The target is the thioredoxin-like protein Clot from Arabidopsis thaliana. The site lies along a helix near its C terminus and the tail that follows, together with a neighbouring helix end and loop.

Target sequence: MTLKKVDANPSTLESSLQELKSDETSRSKINFILFLADNDPTTGQSWCPDCVRAEPVIYKTLEEFPEEVKLIRAYAGDRPTWRTPAHPWRVDSRFKLTGVPTLVRWDGDSVKGRLEDHQAHLPHLILPLLAPST

The binder is a nanobody, starting from this sequence: QWQLVESGGGLVQAGGSLRLSCTASGFSISGYNAAWYRQTAGNEREWVAFINPEGRPYYAKSVKGRFTISRDNAKNTVYLQMNSLKPEDTAVYYCATVLIDVEGSYSDHWGQGTPVTVSS

In silico complex, binder last:
């Protein structure tokens, strides 16, 4: 109820970000992007073990928060696609991703805080992103 | 050498109250985010309440209206006032602090936990 998830990929992420920017209900709300590995079609699970570990913790933490949270799940592609050095989200000056999962607080125009792959599964690091100081 | 020490846990009847304290030594909590978590056997820790450095509080849905988090930076202490306790509040309660610097680096501290049992 309090967590609204939308899925994106490299070809659709910018559209999703523009929709957040123009949506009145999102303008002064809590918005996140969670960059993830795709599911491996042979196992039905993410090819990234860190993503498998982090996702339940992230969703539980965001769902329990009393204010509305919007989350874009940005799927980076299969393992070969992600490992390409020219991957759009590795070279994008806003994100410059080095790993998945990466959780970012998004203010409509820029990253306001982030957790890297070794941090994104830790609820006590997620909470400061939900309720930052001014 | 630093510590966070929780206290105030114990056995209480349903409908009762407890006040938990989390006192820091060896560092100042001023500027830190602070939170309370709880954990039951076989489950992951879940957050309960959060307070930012300026004193703005946030609560998990399951405790809103019953629990109050507060801080006293001069006493280097974070509190959790727990009212209208239910058996499902039975858990080990943990305090944590997190400082985020301007480069996005984190410094964090955890307490050892204080058990709370709510009997029916």
């Amino acid at each position: 109820m309090t967590l609204k998830k939308v899925d994106a990929n490299p070809s659709t992420l910018e559209s999703s970000l523009q929709e957040l920017k123009s949506d009145e209900t999102s303008r002064s709300k809590i918005n996140f992007i969670l960059f993830l590995a795709d599911n491996d079609p042979t196992t039905g699970q993410s090819w990234c073990p860190d993503c498998v570990r982090a996702e339940p913790v992230i969703y539980k933490t965001l769902e329990e928060f009393p204010e509305e949270v919007k989350l874009i799940r940005a799927y980076a592609g299969d393992r070969p696609t992600w490992r390409t050095p020219a991957h759009p989200w590795r070279v994008d000056s806003r994100f410059k991703l080095t790993g998945v999962p990466t959780l970012v607080r998004w203010d409509g125009d820029s990253v306001k805080g982030r957790l890297e792959d070794h941090q994104a599964h830790l609820p006590h690091l997620i909470l400061p992103l939900l309720a930052p100081s001014t | 050498q630093w510590q966070l020490v929780e206290s105030g846990g114990g056995l209480v009847q349903a409908g009762g109250s407890l006040r938990l304290s989390c006192t820091a030594s060896g560092f100042s909590i001023s500027g830190y985010n602070a939170a309370w978590y709880r954990q039951t056997a076989g489950n992951e820790r879940e957050w309960v309440a959060f307070i930012n450095p300026e004193g703005r509080p946030y609560y998990a849905k399951s405790v809103k209206g019953r629990f109050t988090i507060s801080r006293d930076n001069a006493k280097n202490t974070v509190y959790l006032q727990m009212n209208s306790l239910k058996p499902e509040d039975t858990a080990v309660y943990y305090c944590a602090t997190v400082l985020i610097d301007v480069e996005g680096s984190y410094s964090d501290h955890w307490g050892q936990g204080t058990p709370v049992t709510v009997s029916s």

Numbering is sequential along each chain, not by an antibody scheme, and residues are the binder's unless marked as the target's. At the outset, framework Y37 and W110 join V98 and D108 of the CDR3 loop around target H124, while W47 and F50 lie against target L127. Every structure here, and every gain, loss or tie, is a computational estimate rather than a measurement.

## Mutant 1

Problem: Is A35F in CDR1, with I100V in CDR3, predicted to improve on the starting design?

Solution: No, the two are roughly equal, so the start remains the running best. A35 only grazes target L127, whereas phenylalanine reaches target H124. The shorter V100 lets go of target P128, as does N33. Gains and losses may cancel.

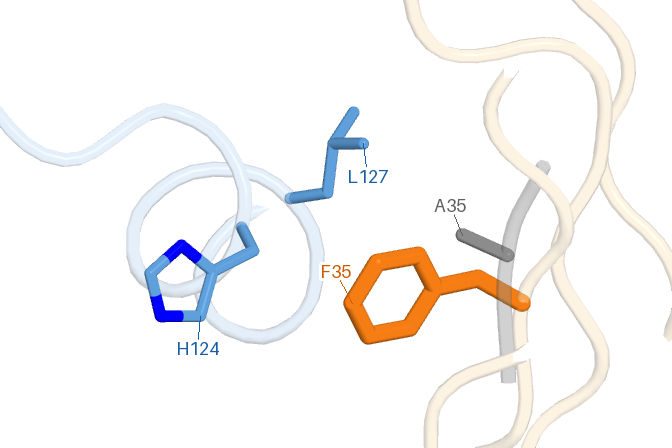
A35F beside target H124 and L127, with the old side chain gray, the new one orange and target residues blue. Throughout, dashed lines are the polar contacts of just the one model drawn; the description keeps to bonds found in a majority of the models.

## Mutant 2

Problem: Any binding benefit from Y59N in CDR2 with V98D in CDR3?

Solution: None; the pair is a predicted liability, and the mutant cannot be placed reliably. Y59 only skims the target, but V98 nestles against target H124, L125 and P128. Burying a charge in that largely nonpolar patch is plausibly the greater cost.

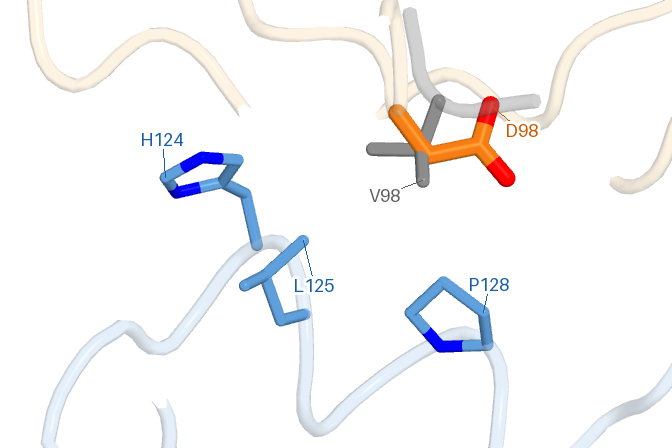
V98D with target H124, L125 and P128.

## Mutant 3

Problem: What would you expect S105G and D108E, both in CDR3, to do to binding strength?

Solution: Probably weaken it. G105 newly brushes target Q119, and E108 retains the hydrogen bond to target H124, but Y37 loses its bond to that histidine's backbone. The longer acid may shift the fit, or glycine may loosen the loop.

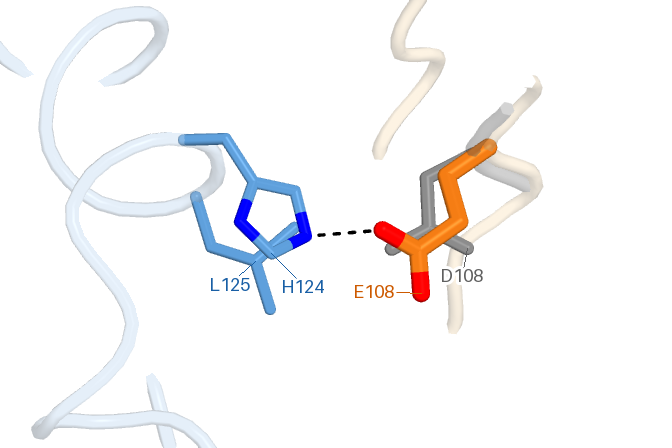
D108E with target H124 and L125.

## Mutant 4

Problem: Can you explain what E54D and Y58F, both in CDR2, do to binding?

Solution: They enhance predicted binding, giving a new running best. E54 hydrogen-bonds to target S133; D54 rests against that serine and bonds to target T134, including its backbone. F58 keeps target F65 and A131 and adds target P66, while N52 gains a bond to the backbone of target A131. A shorter acid and a less polar ring may seat the loop more snugly.

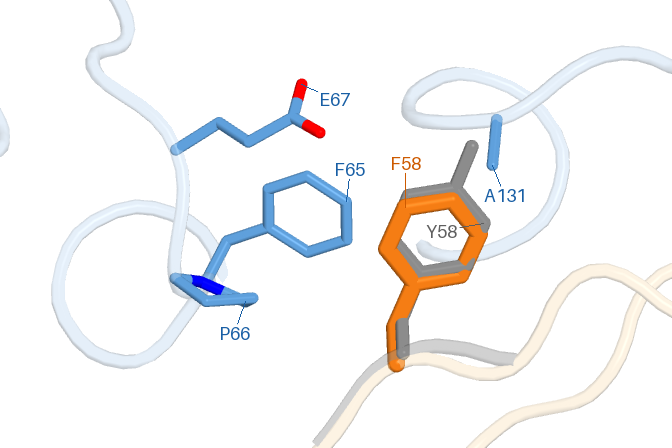
Y58F with target F65, P66, E67 and A131.

## Mutant 5

Problem: What happens if we go with P53Q in CDR2, plus Y106M and D108H in CDR3?

Solution: Predicted binding gets far weaker, and no dependable pose emerges. In the running best, P53 meets target S133, Y106 lies against target Q119 and L125, and D108 hydrogen-bonds to target H124. Losing the rigid proline, the broad ring or the acid could each contribute.

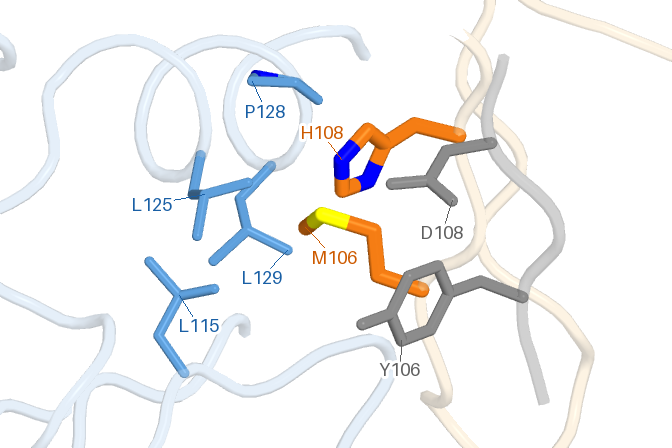
Y106M and D108H with target L115, L125, P128 and L129, the old binder overlaid on the new pose.

## Mutant 6

Problem: Should D54T, I100Y and Y106T go into the affinity-maturation round?

Solution: No; they are predicted to undermine binding severely. The new contacts are too uncertain to read. T54 may forfeit aspartate's bonds to target T134, T106 offers less surface to cover target L125, and Y100 adds bulk where isoleucine just grazes target P128.

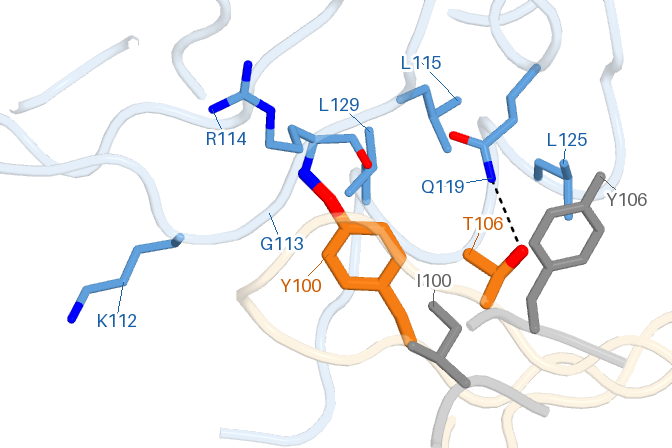
Y106T and I100Y with target residues including R114, L115, Q119 and L125.

## Mutant 7

Problem: Is the CDR1 mutant with S28T and N33Y predicted to improve on the running best?

Solution: Yes, and both substitutions carry forward. N33 touches only target P128, whereas Y33 spans target P128 and P132 and hydrogen-bonds to the backbone of target S133. Aromatic rings sit well against prolines, so Y33 is the likelier contributor, as position 28 makes no lasting contact either way. Elsewhere, V102 picks up target K112 and R114.

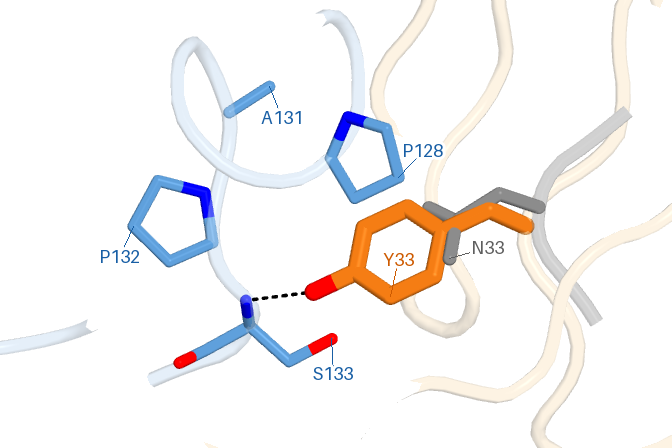
N33Y with target P128, A131, P132 and S133.

## Mutant 8

Problem: Any binding benefit from Y33N with D54E?

Solution: None; they are a large predicted liability. N33 keeps target P128 but gives up target P132 and S133, and E54 bonds to target S133 instead of target T134. V98 also loses target H124 and L125. T28 is still present, so it cannot sustain the earlier gains without these two residues.

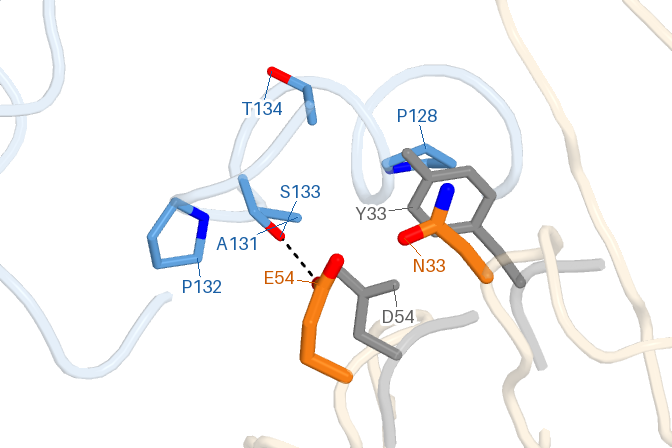
Y33N and D54E with target P128 and A131 through T134.

## Mutant 9

Problem: What, if anything, would you expect from F58Y together with D101T in CDR3?

Solution: Probably weaker binding, though local contacts do not explain it. Either ring at 58 meets target F65 and A131, and neither residue at 101 engages the target. The cost may be indirect, since D54 and V102 lose their bonds to the backbones of target T134 and R114, respectively.

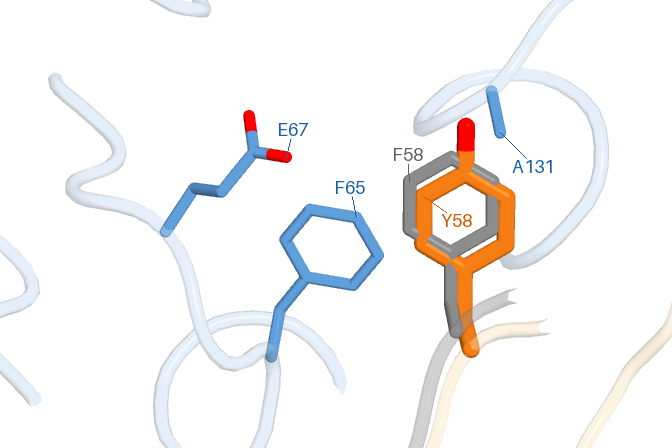
F58Y with target F65, E67 and A131.

## Mutant 10

Problem: What do F50M and R56Y in CDR2, with E103Q in CDR3, do to binding?

Solution: They leave predicted binding about unchanged and are not kept. Methionine, also hydrophobic, takes over phenylalanine's contacts with target L127, P128 and A131. The salt bridges from R56 to target E67 and from E103 to target R114 disappear, suggesting that they matter little or that new contacts from Y33 and N52 compensate.

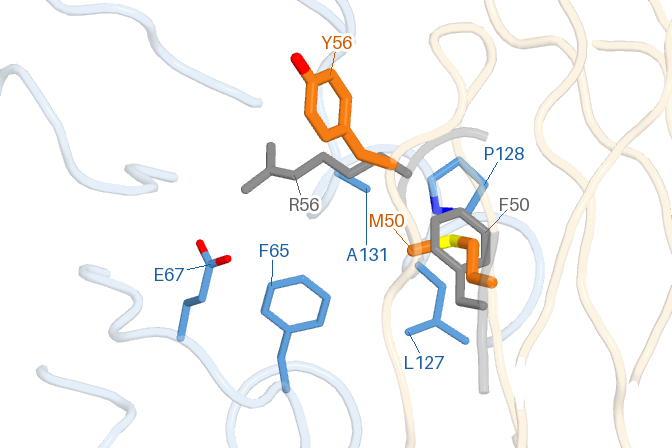
F50M and R56Y with target F65, E67, L127, P128 and A131.

## Mutant 11

Problem: What happens to binding if we choose D54L and F58S?

Solution: It is predicted to get far weaker, with no trustworthy placement on the target. Leucine's side chain cannot reproduce aspartate's hydrogen bond to target T134, and serine is probably too small and polar to replace a ring against target F65 and A131.

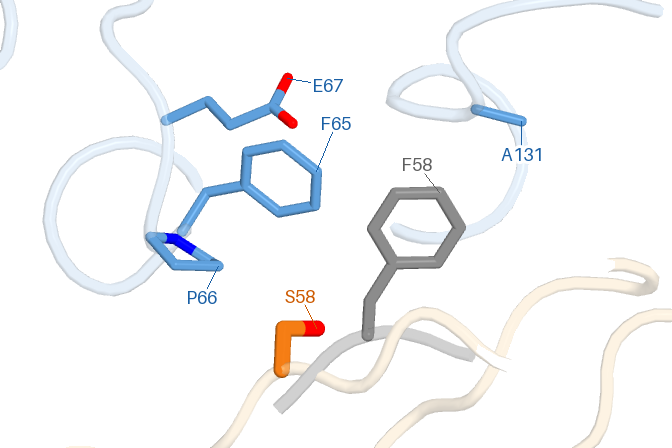
F58S with target F65, P66, E67 and A131.

## Mutant 12

Problem: Should P57A in CDR2, with L99Y and V102S in CDR3, go into affinity maturation?

Solution: Yes; they seem to boost predicted binding slightly and join the running best. Positions 57 and 99 have no stable target contact before or after, and S102 surrenders valine's contacts with target K112 and R114. However, P53, F58 and Y106 gain target S133, P66 and L115, respectively, so the loops may settle a little better.

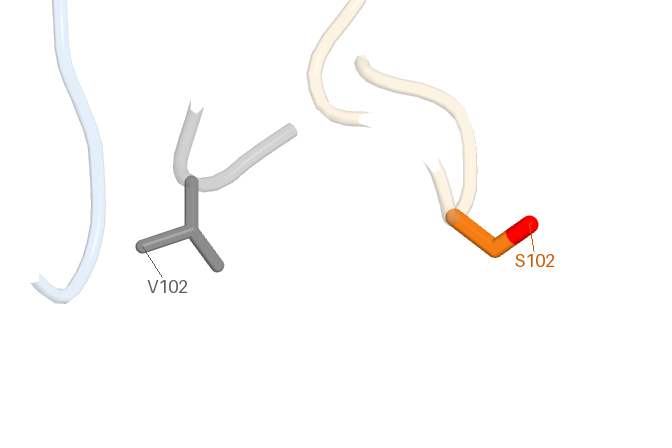
V102S, the old binder overlaid on the new pose, with no target residue near enough to draw.

## Mutant 13

Problem: Is the combination of Y33L, D54E and F58Y predicted to be an improvement?

Solution: No, a step backward. L33 meets target L127 and P128 but misses target P132 and S133. E54 loses the bond to target T134, and Y58 loses target P66. A looser hold on the tail is a plausible cause, though the three effects cannot be separated.

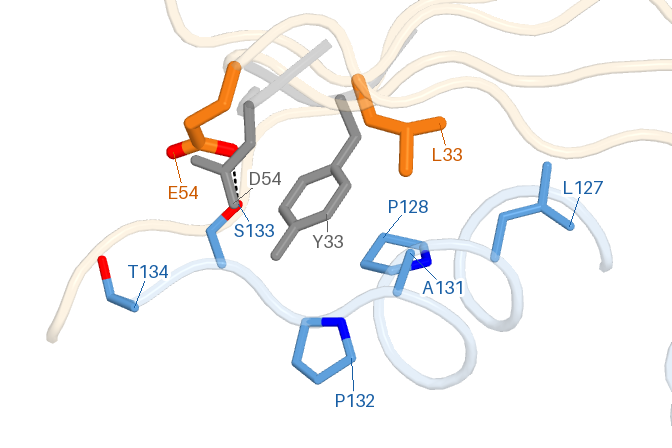
Y33L and D54E with target L127, P128 and A131 through T134.

## Mutant 14

Problem: Any binding benefit from A35M, F50Y and F58I?

Solution: None; together they are a predicted liability. M35 reaches target H124 and P128, and Y50 adds a bond to the backbone of target A131. Yet I58 and N52 both lose that alanine, and D54 no longer rests on target S133. The new contacts may displace more useful ones.

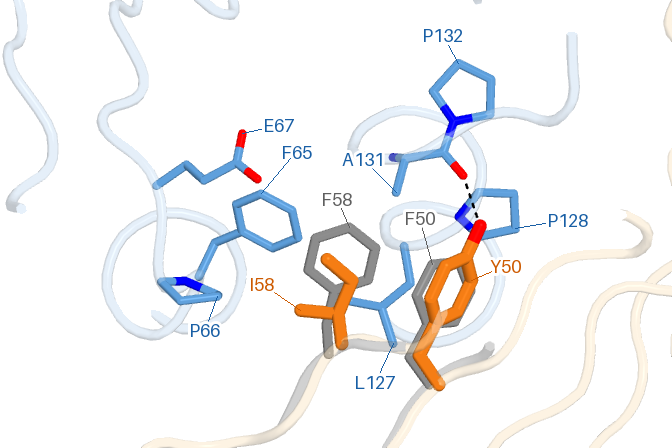
F50Y and F58I with target residues including F65, P66, L127, P128 and A131.

## Mutant 15

Problem: What would you expect G55S in CDR2 and S105N in CDR3 to do to binding strength?

Solution: Probably strengthen it slightly, and both carry forward. Neither position holds on to the target before or after, so the contacts leave this small gain unexplained.

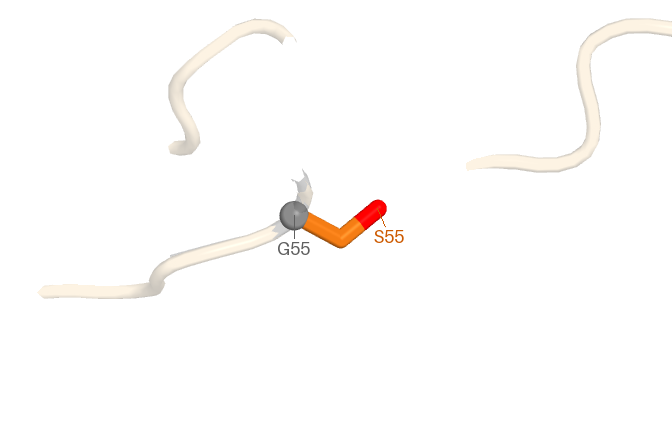
G55S, with no target residue near enough to draw.

## Mutant 16

Problem: Can you explain what Y33L and D54S do to binding?

Solution: They impair predicted binding. Leucine again trades target P132 and S133 for target L127, while S54 merely brushes target S133 and loses the bonds to target T134. Being hydrophobic at 33 and polar at 54 is apparently not enough.

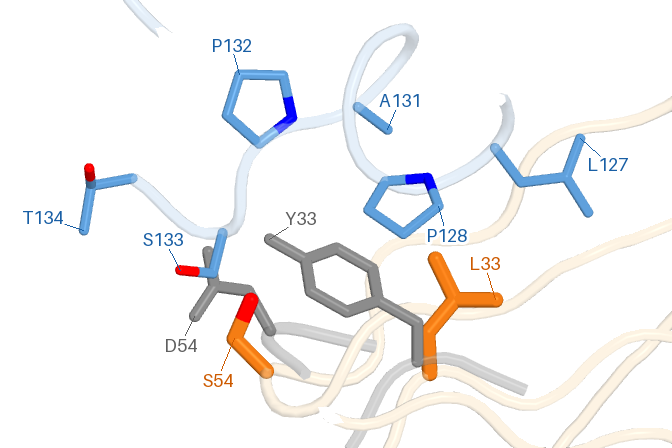
Y33L and D54S with target L127, P128 and A131 through T134.

## Mutant 17

Problem: What happens if we go with F50M and D54Q?

Solution: Predicted binding gets weaker. M50 keeps target L127 but loses target P128, and Q54 stays against target S133 without bonding to target T134. Because methionine is tolerated in mutant 10, suspicion falls more on the longer, uncharged glutamine.

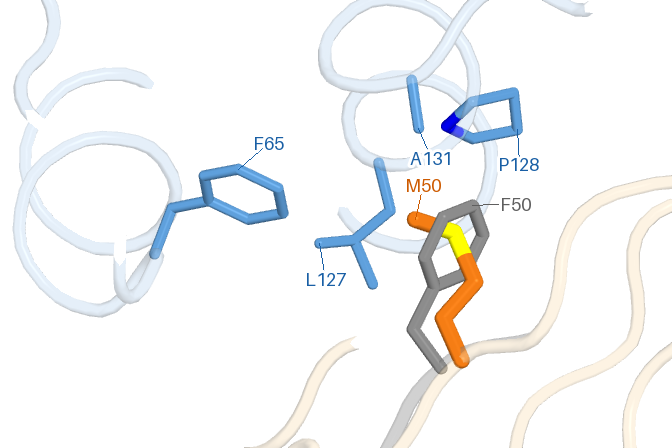
F50M with target F65, L127, P128 and A131.

## What the target wants

The best design overall is mutant 15, predicted to bind far better than the start. It carries S28T, N33Y, E54D, G55S, P57A, Y58F, L99Y, V102S and S105N, and its interface is modelled with confidence.

Final sequence: QWQLVESGGGLVQAGGSLRLSCTASGFTISGYYAAWYRQTAGNEREWVAFINPDSRAFYAKSVKGRFTISRDNAKNTVYLQMNSLKPEDTAVYYCATVYIDSEGNYSDHWGQGTPVTVSS

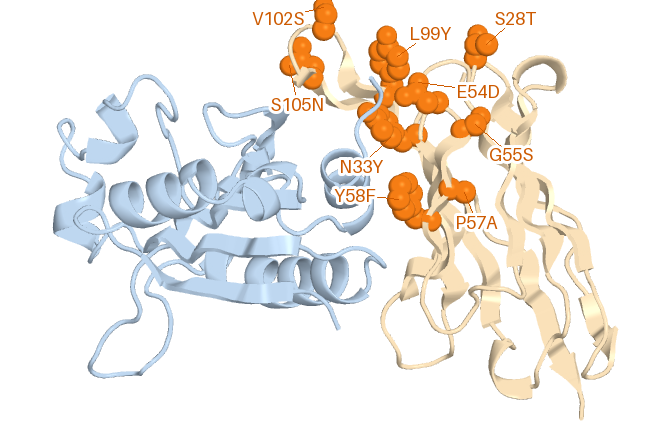
The whole final complex, with the target pale blue, the binder pale orange and side chains that differ from the start as orange spheres.

The predictions favor a binder that holds both the target's C-terminal helix and its tail, although substitutions always come in groups, so each preference is an inference. Tyrosine at 33 covers target P128 and P132 while bonding to the tail's backbone. Aspartate at 54 offers a short acidic side chain to target T134, and phenylalanine at 58 suits the nonpolar patch of target F65, P66 and A131.

Along the helix, the favored designs keep hydrophobic side chains at W47, F50, V98 and Y106 over target L125, L127 and P128, with Y37, D108 and W110 hydrogen-bonding to target H124. Methionine can be tolerated at 50, and the salt bridges from 56 and 103 appear dispensable.

The predictions argue against a charge at 98, a nonaromatic residue at 33, 58 or 106, and replacing the aspartate at 54 or 108, even with glutamate.